Substitutions in an antibody Fv against a DUF4926 domain-containing protein

The target is a DUF4926 domain-containing protein from Cyanobacteriota, or one domain of it: MDIGDLVRLRQPFSPEPNSERTYSYGIIAGIVWSEDASPPSSPAEIVLYLYDLDTQQIYVDSAGLQAIYAFRPDELELL

The starting Fv, with VH and VL each numbered sequentially: VH: QVQLQESGPGLVKPSETLSLTCTVSGFSISNKFYHWVRQAPGKGLEWLGVIWYTGRANYNTPFTSRLTISVDTSKNQFSLKLSSVTAADTAVYYCARMDVMALHHWGQGTLVTVSS VL: EIVLTQSPDFQSVTPKEKVTITCRASQSVARFLHWYQQKPDQSPKLLIKHISESVSGIPSRFSGSGSGTDFTLTINSLEAEDAATYYCQQTLQVPQTFGQGTKLEIK

Computed backbone of the complex, before any changes:
Amino acid sequence: MDIGDLVRLRQPFSPEPNSERTYSYGIIAGIVWSEDASPPSSPAEIVLYLYDLDTQQIYVDSAGLQAIYAFRPDELELL
Amino acid sequence: QVQLQESGPGLVKPSETLSLTCTVSGFSISNKFYHWVRQAPGKGLEWLGVIWYTGRANYNTPFTSRLTISVDTSKNQFSLKLSSVTAADTAVYYCARMDVMALHHWGQGTLVTVSS
Amino acid sequence: EIVLTQSPDFQSVTPKEKVTITCRASQSVARFLHWYQQKPDQSPKLLIKHISESVSGIPSRFSGSGSGTDFTLTINSLEAEDAATYYCQQTLQVPQTFGQGTKLEIK
């Protein structure tokens, strides 16, 4: 599991509260390790860019930023 | 070790369809993005399109009406068809595999000449 | 579409000197900016991924830096074998795009 990896969200995620647009994929932007973790231990959180596999575009918010979102590893499926 | 190899005719007549195949060996084609990139003689790299191994493809804007990228997972291959070619389509065509959102693996390239 | 503009287009360089090539994006590409080397009659080869991350088998004299829209490839202590054309690429959004290339020649 590395920065830049494509992962699947087990549940579709909506970054915008008033939109029906959801995302089922993400690209790893960062990995947060627990204080008790040591290689090769599991991460505590995985930070994603949201990714639309059909358009092959990363989500960009209304301000033009590539917003990132944190997920627990059990919310994600490795491909 | 992943290896990619382009194959297809090196000479295509104007108005006809350019057809190329990329054979992936050393690894399964599954769970990866595959790209076509071309380079006209003496020019820079031009991104043509990408396909996810399940068949979902996206193309560079000038090519959306002429270009089809497809994949055959049973043969571990993906393909390019470019219709209505002209001399401007003369180029070296590369296939590539994306890993971690970067093009790690490239084929050797194949020159396609469009000429009467 | 995200346009990548490299500078310079061409540079004649002396061995053992430091070489700097820049790439400027028309909008943010986050971390999805990569550098490739292409020697004459060869396929492109990935040198640096994600702005500054090393690639296995690439000499340590190659390094990358930058953020957002402004990026730099640096070759510390240039070798004769580094004569090539260098390209930046963004993979953040479709259409993915390459810079126009920077050709390095050895004096």

All structures and binding effects here are computational predictions, and none comes from an experiment.

Mutant 1. VL R31->T may render the binder less potent at binding the target than the starting design, which is the initial template. In CDR-L1, the arginine hydrogen-bonds to the backbone of target A29. Threonine is probably too short to do the same, but the mutant cannot be placed reliably on the target, so its contacts are unknown. The template keeps arginine.

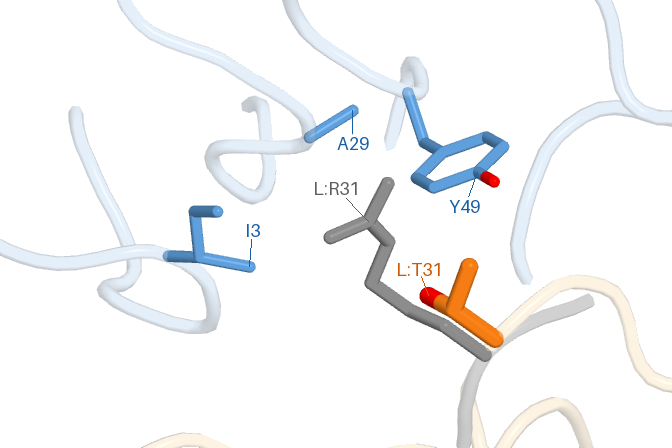
VL R31->T, with the old side chain in gray, the new one in orange, and target I3, A29 and Y49 in blue. These views use one predicted model apiece and draw its polar contacts as dashes; the text goes by what most predictions agree on, which may be fewer bonds.

Mutant 2. When VL V94->L is modeled, the complex is destabilized. This CDR-L3 valine rests against target Q56, while its backbone hydrogen-bonds to target Q57. Leucine is longer and branches farther from the backbone, so it may fit poorly, although the modeled structure is too uncertain to show this. Valine stays.

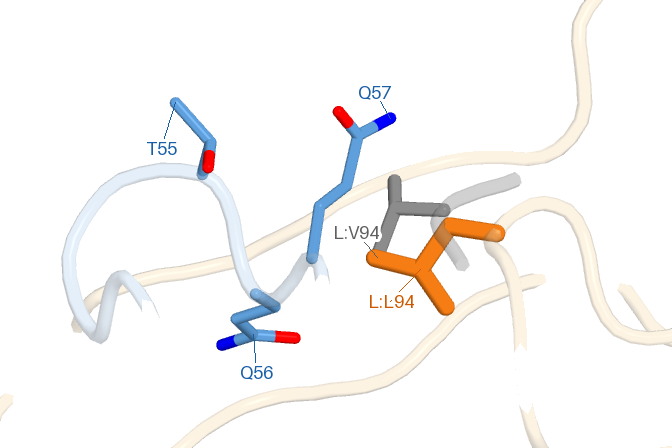
VL V94->L beside target T55, Q56 and Q57.

Mutant 3. With VL H50->L, the binder is expected to bind the target less readily. The histidine, in CDR-L2, only grazes target I3 and G4, and the leucine mutant yields no dependable binding geometry. These contacts do not explain the loss. The template is unchanged.

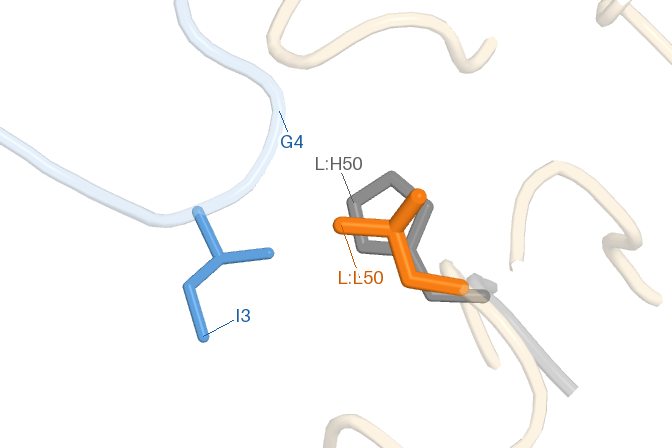
VL H50->L beside target I3 and G4.

Mutant 4. Modeling suggests that, upon VH N58->L, the binder loses affinity. This CDR-H2 asparagine hydrogen-bonds to the backbone of target D54 and lies against target Q56. Leucine has a similar size but no polar group, so losing that bond is a plausible cause, though the mutant's placement is uncertain. Asparagine is retained.

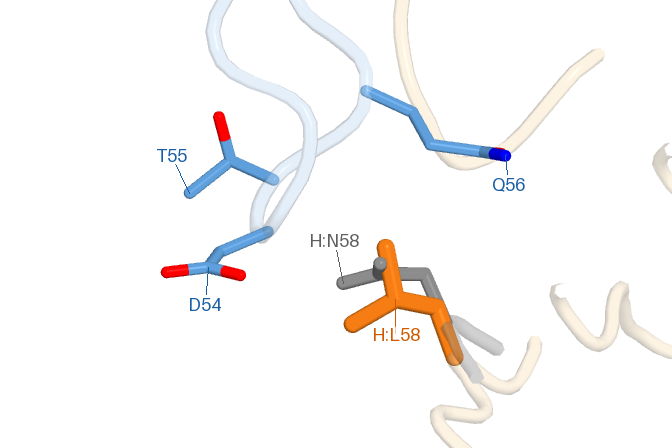
VH N58->L with target D54, T55 and Q56.

Mutant 5. Carrying VH R56->I, the binder is greatly improved in predicted binding. The CDR-H2 arginine contacts target D54 and forms a salt bridge with it. Isoleucine gives up the bridge but still touches D54, adds packing against target L53, and makes a hydrogen bond from its own backbone to target Q56. Elsewhere, VH M101 now meets target G4 and VL H50 meets target I3. A surface salt bridge often yields little, because both charges must shed water, so covering the nonpolar L53 may be worth more. This mutant becomes the template.

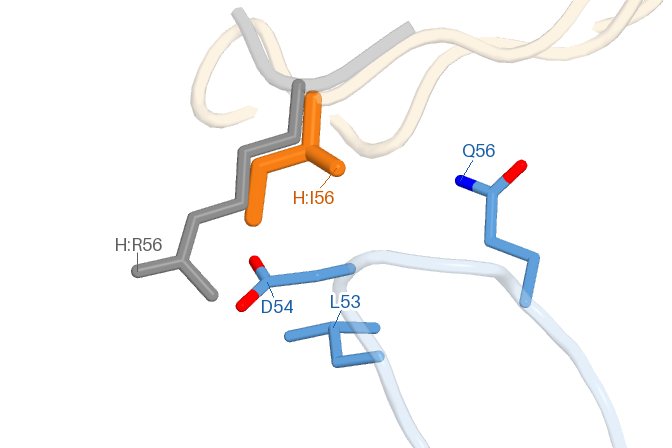
VH R56->I with target L53, D54 and Q56.

Mutant 6. According to the prediction, VL F32->A makes the binder far worse at holding the target. The CDR-L1 phenylalanine spans a hydrophobic patch formed by target I27, Y49 and I58, all on strands. The mutant has no trustworthy docked structure, but a methyl group presumably cannot cover what the ring does. Phenylalanine stays.

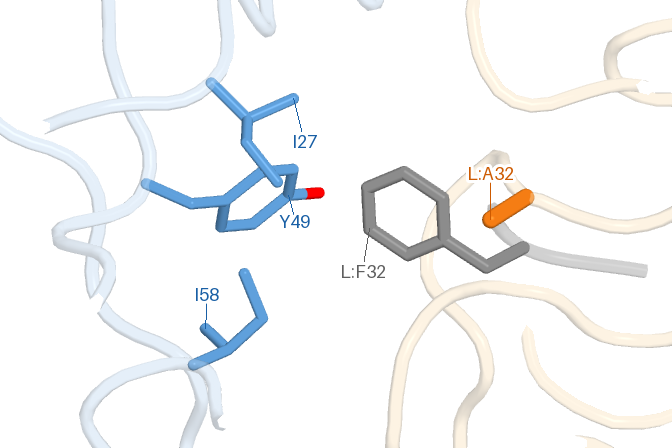
VL F32->A with target I27, Y49 and I58.

Mutant 7. VL R31->Y may leave the binder about as potent as the template, by the prediction. Here arginine touches target I3 and hydrogen-bonds to the backbone of target A29. Tyrosine lies against target I3, A29 and Y49 and bonds to the backbone of target I28 instead. The wider packing may be offset by the cost of taking its hydroxyl out of water. The substitution is not carried forward.

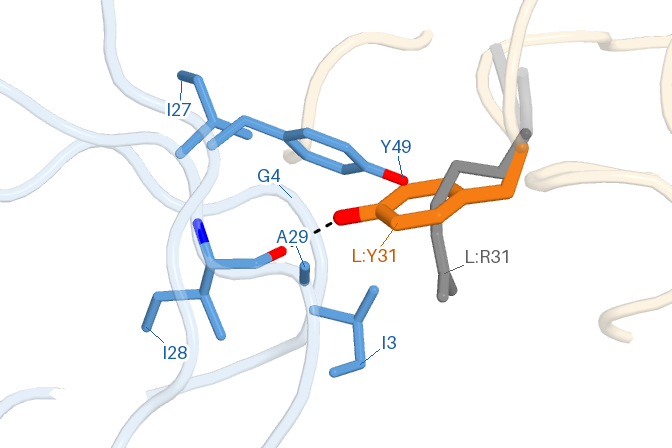
VL R31->Y among target residues including I3, I28, A29 and Y49.

Mutant 8. When VH A57->I is modeled, the complex is strongly destabilized. At this CDR-H2 position, both side chains make only marginal contact with target Q56, but in the mutant the neighboring VH N58 loses its packing against target T55. The direct contacts do not account for so large a drop. One possibility is that extra bulk disturbs the loop between VH I56 and VH N58. The template keeps alanine.

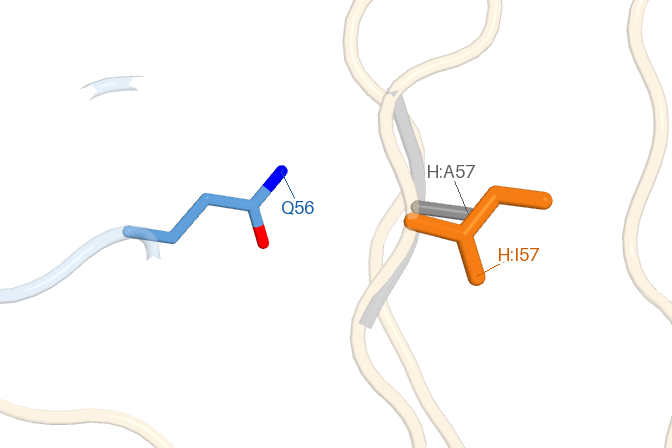
VH A57->I near target Q56.

Mutant 9. With VL V94->L, now on the template containing VH I56, the binder is again predicted to bind less readily. Leucine still touches target Q56, but the hydrogen bond from its backbone to target Q57 is gone, as is the contact between VH N58 and target T55. This suggests that the longer side chain pushes the two surfaces out of alignment. Valine is retained.

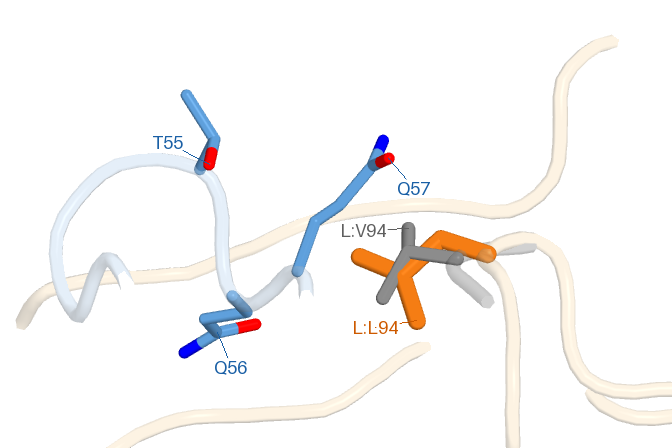
VL V94->L with target T55, Q56 and Q57.

Mutant 10. Modeling suggests that, upon VL L92->M, the binder gains affinity. Both residues at this CDR-L3 position sit against target I58 and Q66, but methionine adds a backbone-to-backbone hydrogen bond with I58. In CDR-L1, VL S28 gains hydrogen bonds to target Q66 through its backbone and side chain, and VL A30 reaches target Y49. In exchange, VH M101 loses target G4 and VL H50 loses target I3. The flexible, unbranched methionine may let the VL loops settle closer. This mutant is the new template.

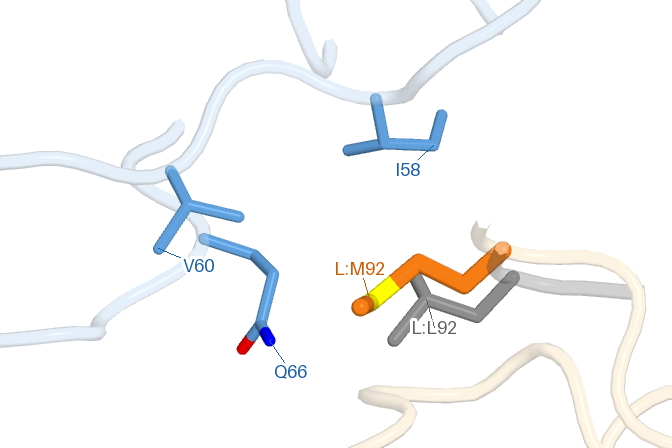
VL L92->M with target I58, V60 and Q66.

Mutant 11. Carrying VL R31->F, the binder is improved in computed binding over the template. Arginine now touches target I3 and Y49 and bonds to the backbone of target A29. Phenylalanine forgoes that bond and packs against all three, while VL H50 regains contact with target I3. This largely nonpolar patch seems to reward hydrophobic cover more than a hydrogen bond. Tyrosine's lack of benefit could reflect its hydroxyl, although that mutant has a different template. Phenylalanine is carried forward.

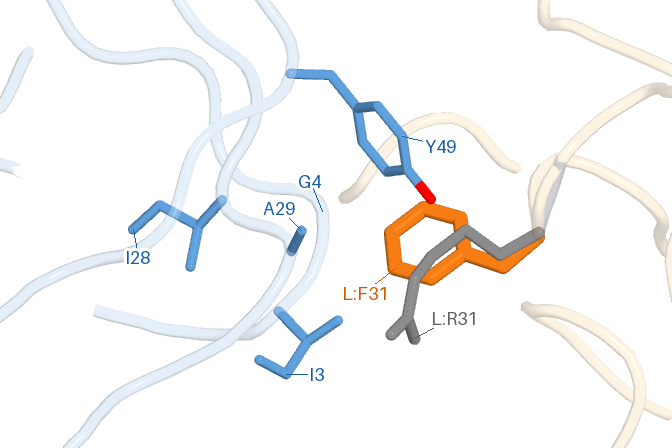
VL R31->F among target residues including I3, A29 and Y49.

Mutant 12. According to the prediction, VH W52->P makes the binder much worse at holding the target. The CDR-H2 tryptophan covers target L6, L53 and L79, whereas proline merely brushes target Q56. VH F33 also loses target L6 and Q56, and VH I56 loses target L53. A new contact between VH V50 and target Q56 does not compensate. The broad indole ring probably both covers the leucines and supports its neighbors, and proline may distort the backbone as well. Tryptophan stays.

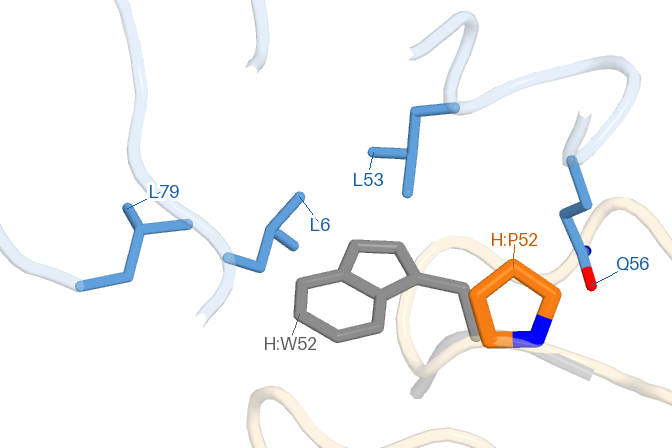
VH W52->P with target L6, L53, Q56 and L79.

Mutant 13. VH W52->Q is predicted to render the binder far less potent than the template. The model cannot settle on a bound arrangement, so the new contacts are unknown. Glutamine lacks proline's backbone restrictions yet also fares badly, which points to the loss of the large ring over target L6, L53 and L79 as the shared cause. The template is unchanged.

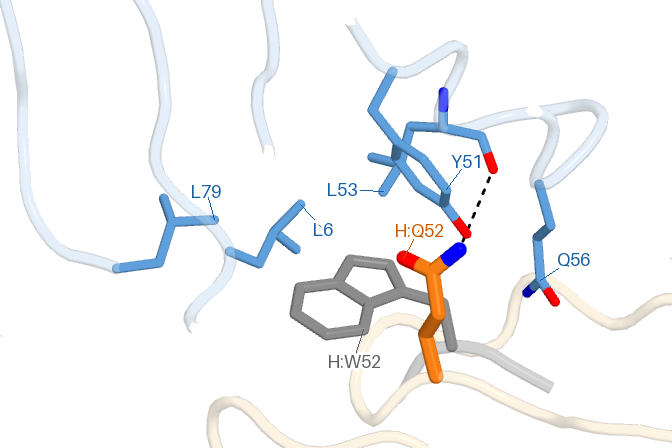
VH W52->Q with target L6, Y51, L53, Q56 and L79.

Mutant 14. When VH N58->D is modeled, the complex is greatly destabilized. In the template, asparagine hydrogen-bonds to target Q56 and the backbone of target D54, and packs against target T55 and Q56. Aspartate hardly engages any of them. It has nearly the same shape but, like leucine, cannot donate a side-chain hydrogen bond, and its charge may also be repelled by target D54. Asparagine is retained.

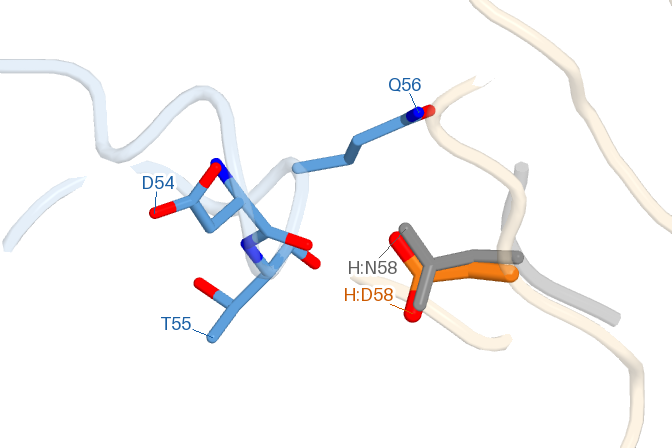
VH N58->D beside target D54, T55 and Q56.

Mutant 15. With VL Q93->S, the binder is expected to bind about as before. The CDR-L3 glutamine lies against target Q57, which the shorter serine scarcely reaches. That side-chain contact therefore seems to contribute little. The template keeps glutamine.

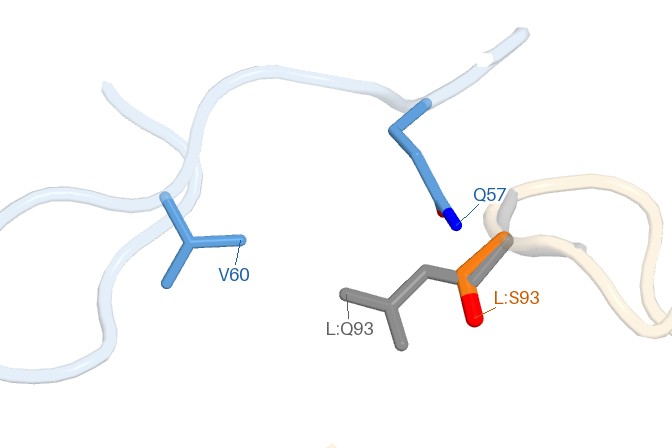
VL Q93->S near target Q57 and V60.

Mutant 16. Modeling suggests that, upon VL V94->T, the binder roughly retains its affinity. Threonine preserves the hydrogen bond from its own backbone to target Q57, and replaces valine's packing against target Q56 with hydrogen bonds to the backbone of target T55 and Q56. Valine and threonine are both small and beta-branched, unlike leucine, so shape appears to matter more than polarity here. Valine stays.

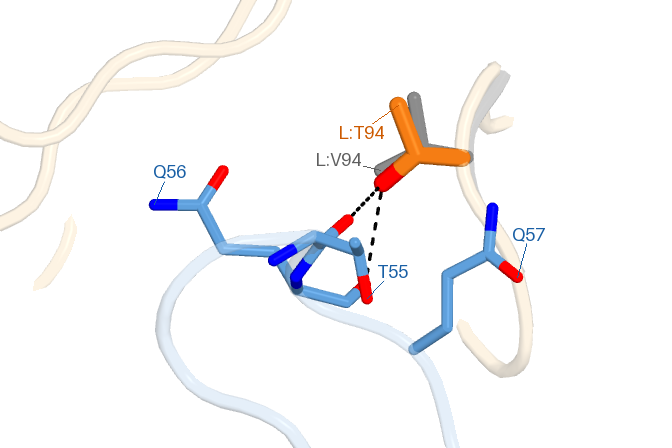
VL V94->T with target T55, Q56 and Q57.

Mutant 17. Carrying VL F31->I, the binder is essentially unchanged in predicted binding. Phenylalanine touches target I3, A29 and Y49, and isoleucine keeps only Y49. A sizable nonpolar group against that tyrosine may be enough, with no need for a ring. The template keeps phenylalanine.

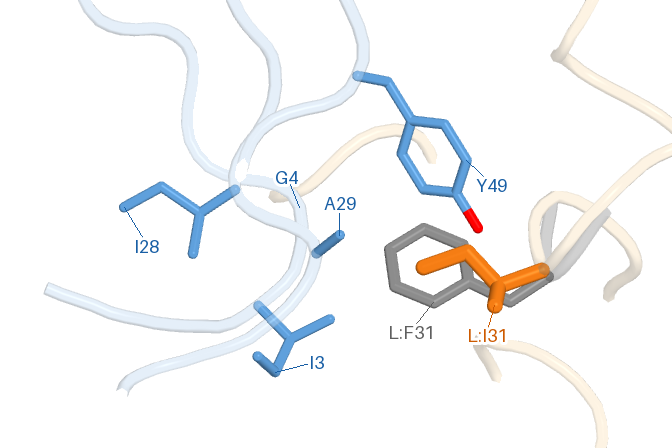
VL F31->I among target residues including I3, A29 and Y49.

Mutant 18. According to the prediction, VL F31->H makes the binder worse at holding the target. Histidine exchanges the packing against target I3, A29 and Y49 for a hydrogen bond to Y49. Since isoleucine is tolerated and this polar ring is not, hydrophobicity seems more useful here than aromaticity. Phenylalanine is retained.

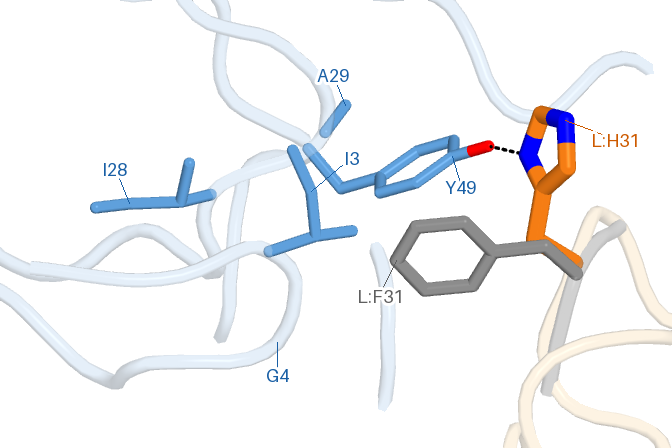
VL F31->H among target residues including I3, A29 and Y49.

The best design overall is mutant 11, which combines VH R56->I, VL L92->M and VL R31->F. It is predicted to bind far better than the starting design, and its interface is modeled with confidence.

Its sequence: VH: QVQLQESGPGLVKPSETLSLTCTVSGFSISNKFYHWVRQAPGKGLEWLGVIWYTGIANYNTPFTSRLTISVDTSKNQFSLKLSSVTAADTAVYYCARMDVMALHHWGQGTLVTVSS VL: EIVLTQSPDFQSVTPKEKVTITCRASQSVAFFLHWYQQKPDQSPKLLIKHISESVSGIPSRFSGSGSGTDFTLTINSLEAEDAATYYCQQTMQVPQTFGQGTKLEIK

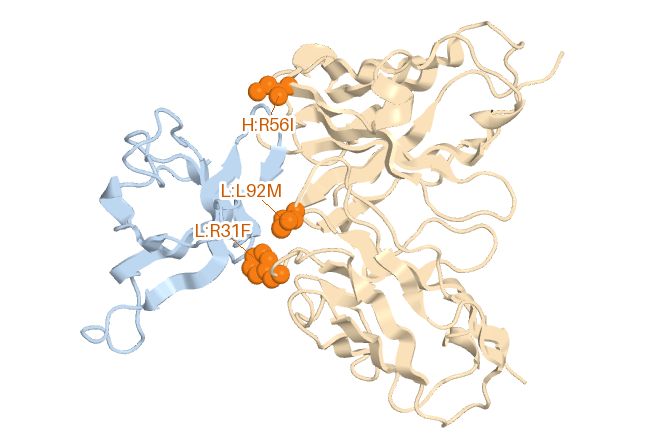
The whole final complex, with the target in pale blue, the binder in pale orange, and the side chains that differ from the start as orange spheres.

Against this target, the predictions favor hydrophobic cover in two regions. Around target L6, L53 and L79, they favor the large ring of VH W52, with the nonpolar VH I56 preferred to a salt-bridging arginine. VH F33 also packs there, though no mutant tests it. Around target I27, Y49 and I58, they favor the ring of VL F32, a sizable nonpolar residue such as phenylalanine or isoleucine at VL 31, and flexible methionine over leucine at VL 92.

Along target D54 to I58, the predictions favor a close fit that preserves hydrogen bonds. That means the donor amide of VH N58, small alanine at VH 57, and a compact, beta-branched valine or threonine at VL 94, while VL 93 accepts either glutamine or serine. They disfavor removing the rings at VH 52 or VL 32, putting leucine or aspartate at VH 58, adding bulk at VH 57 or VL 94, using threonine or histidine at VL 31, and replacing VL H50 with leucine.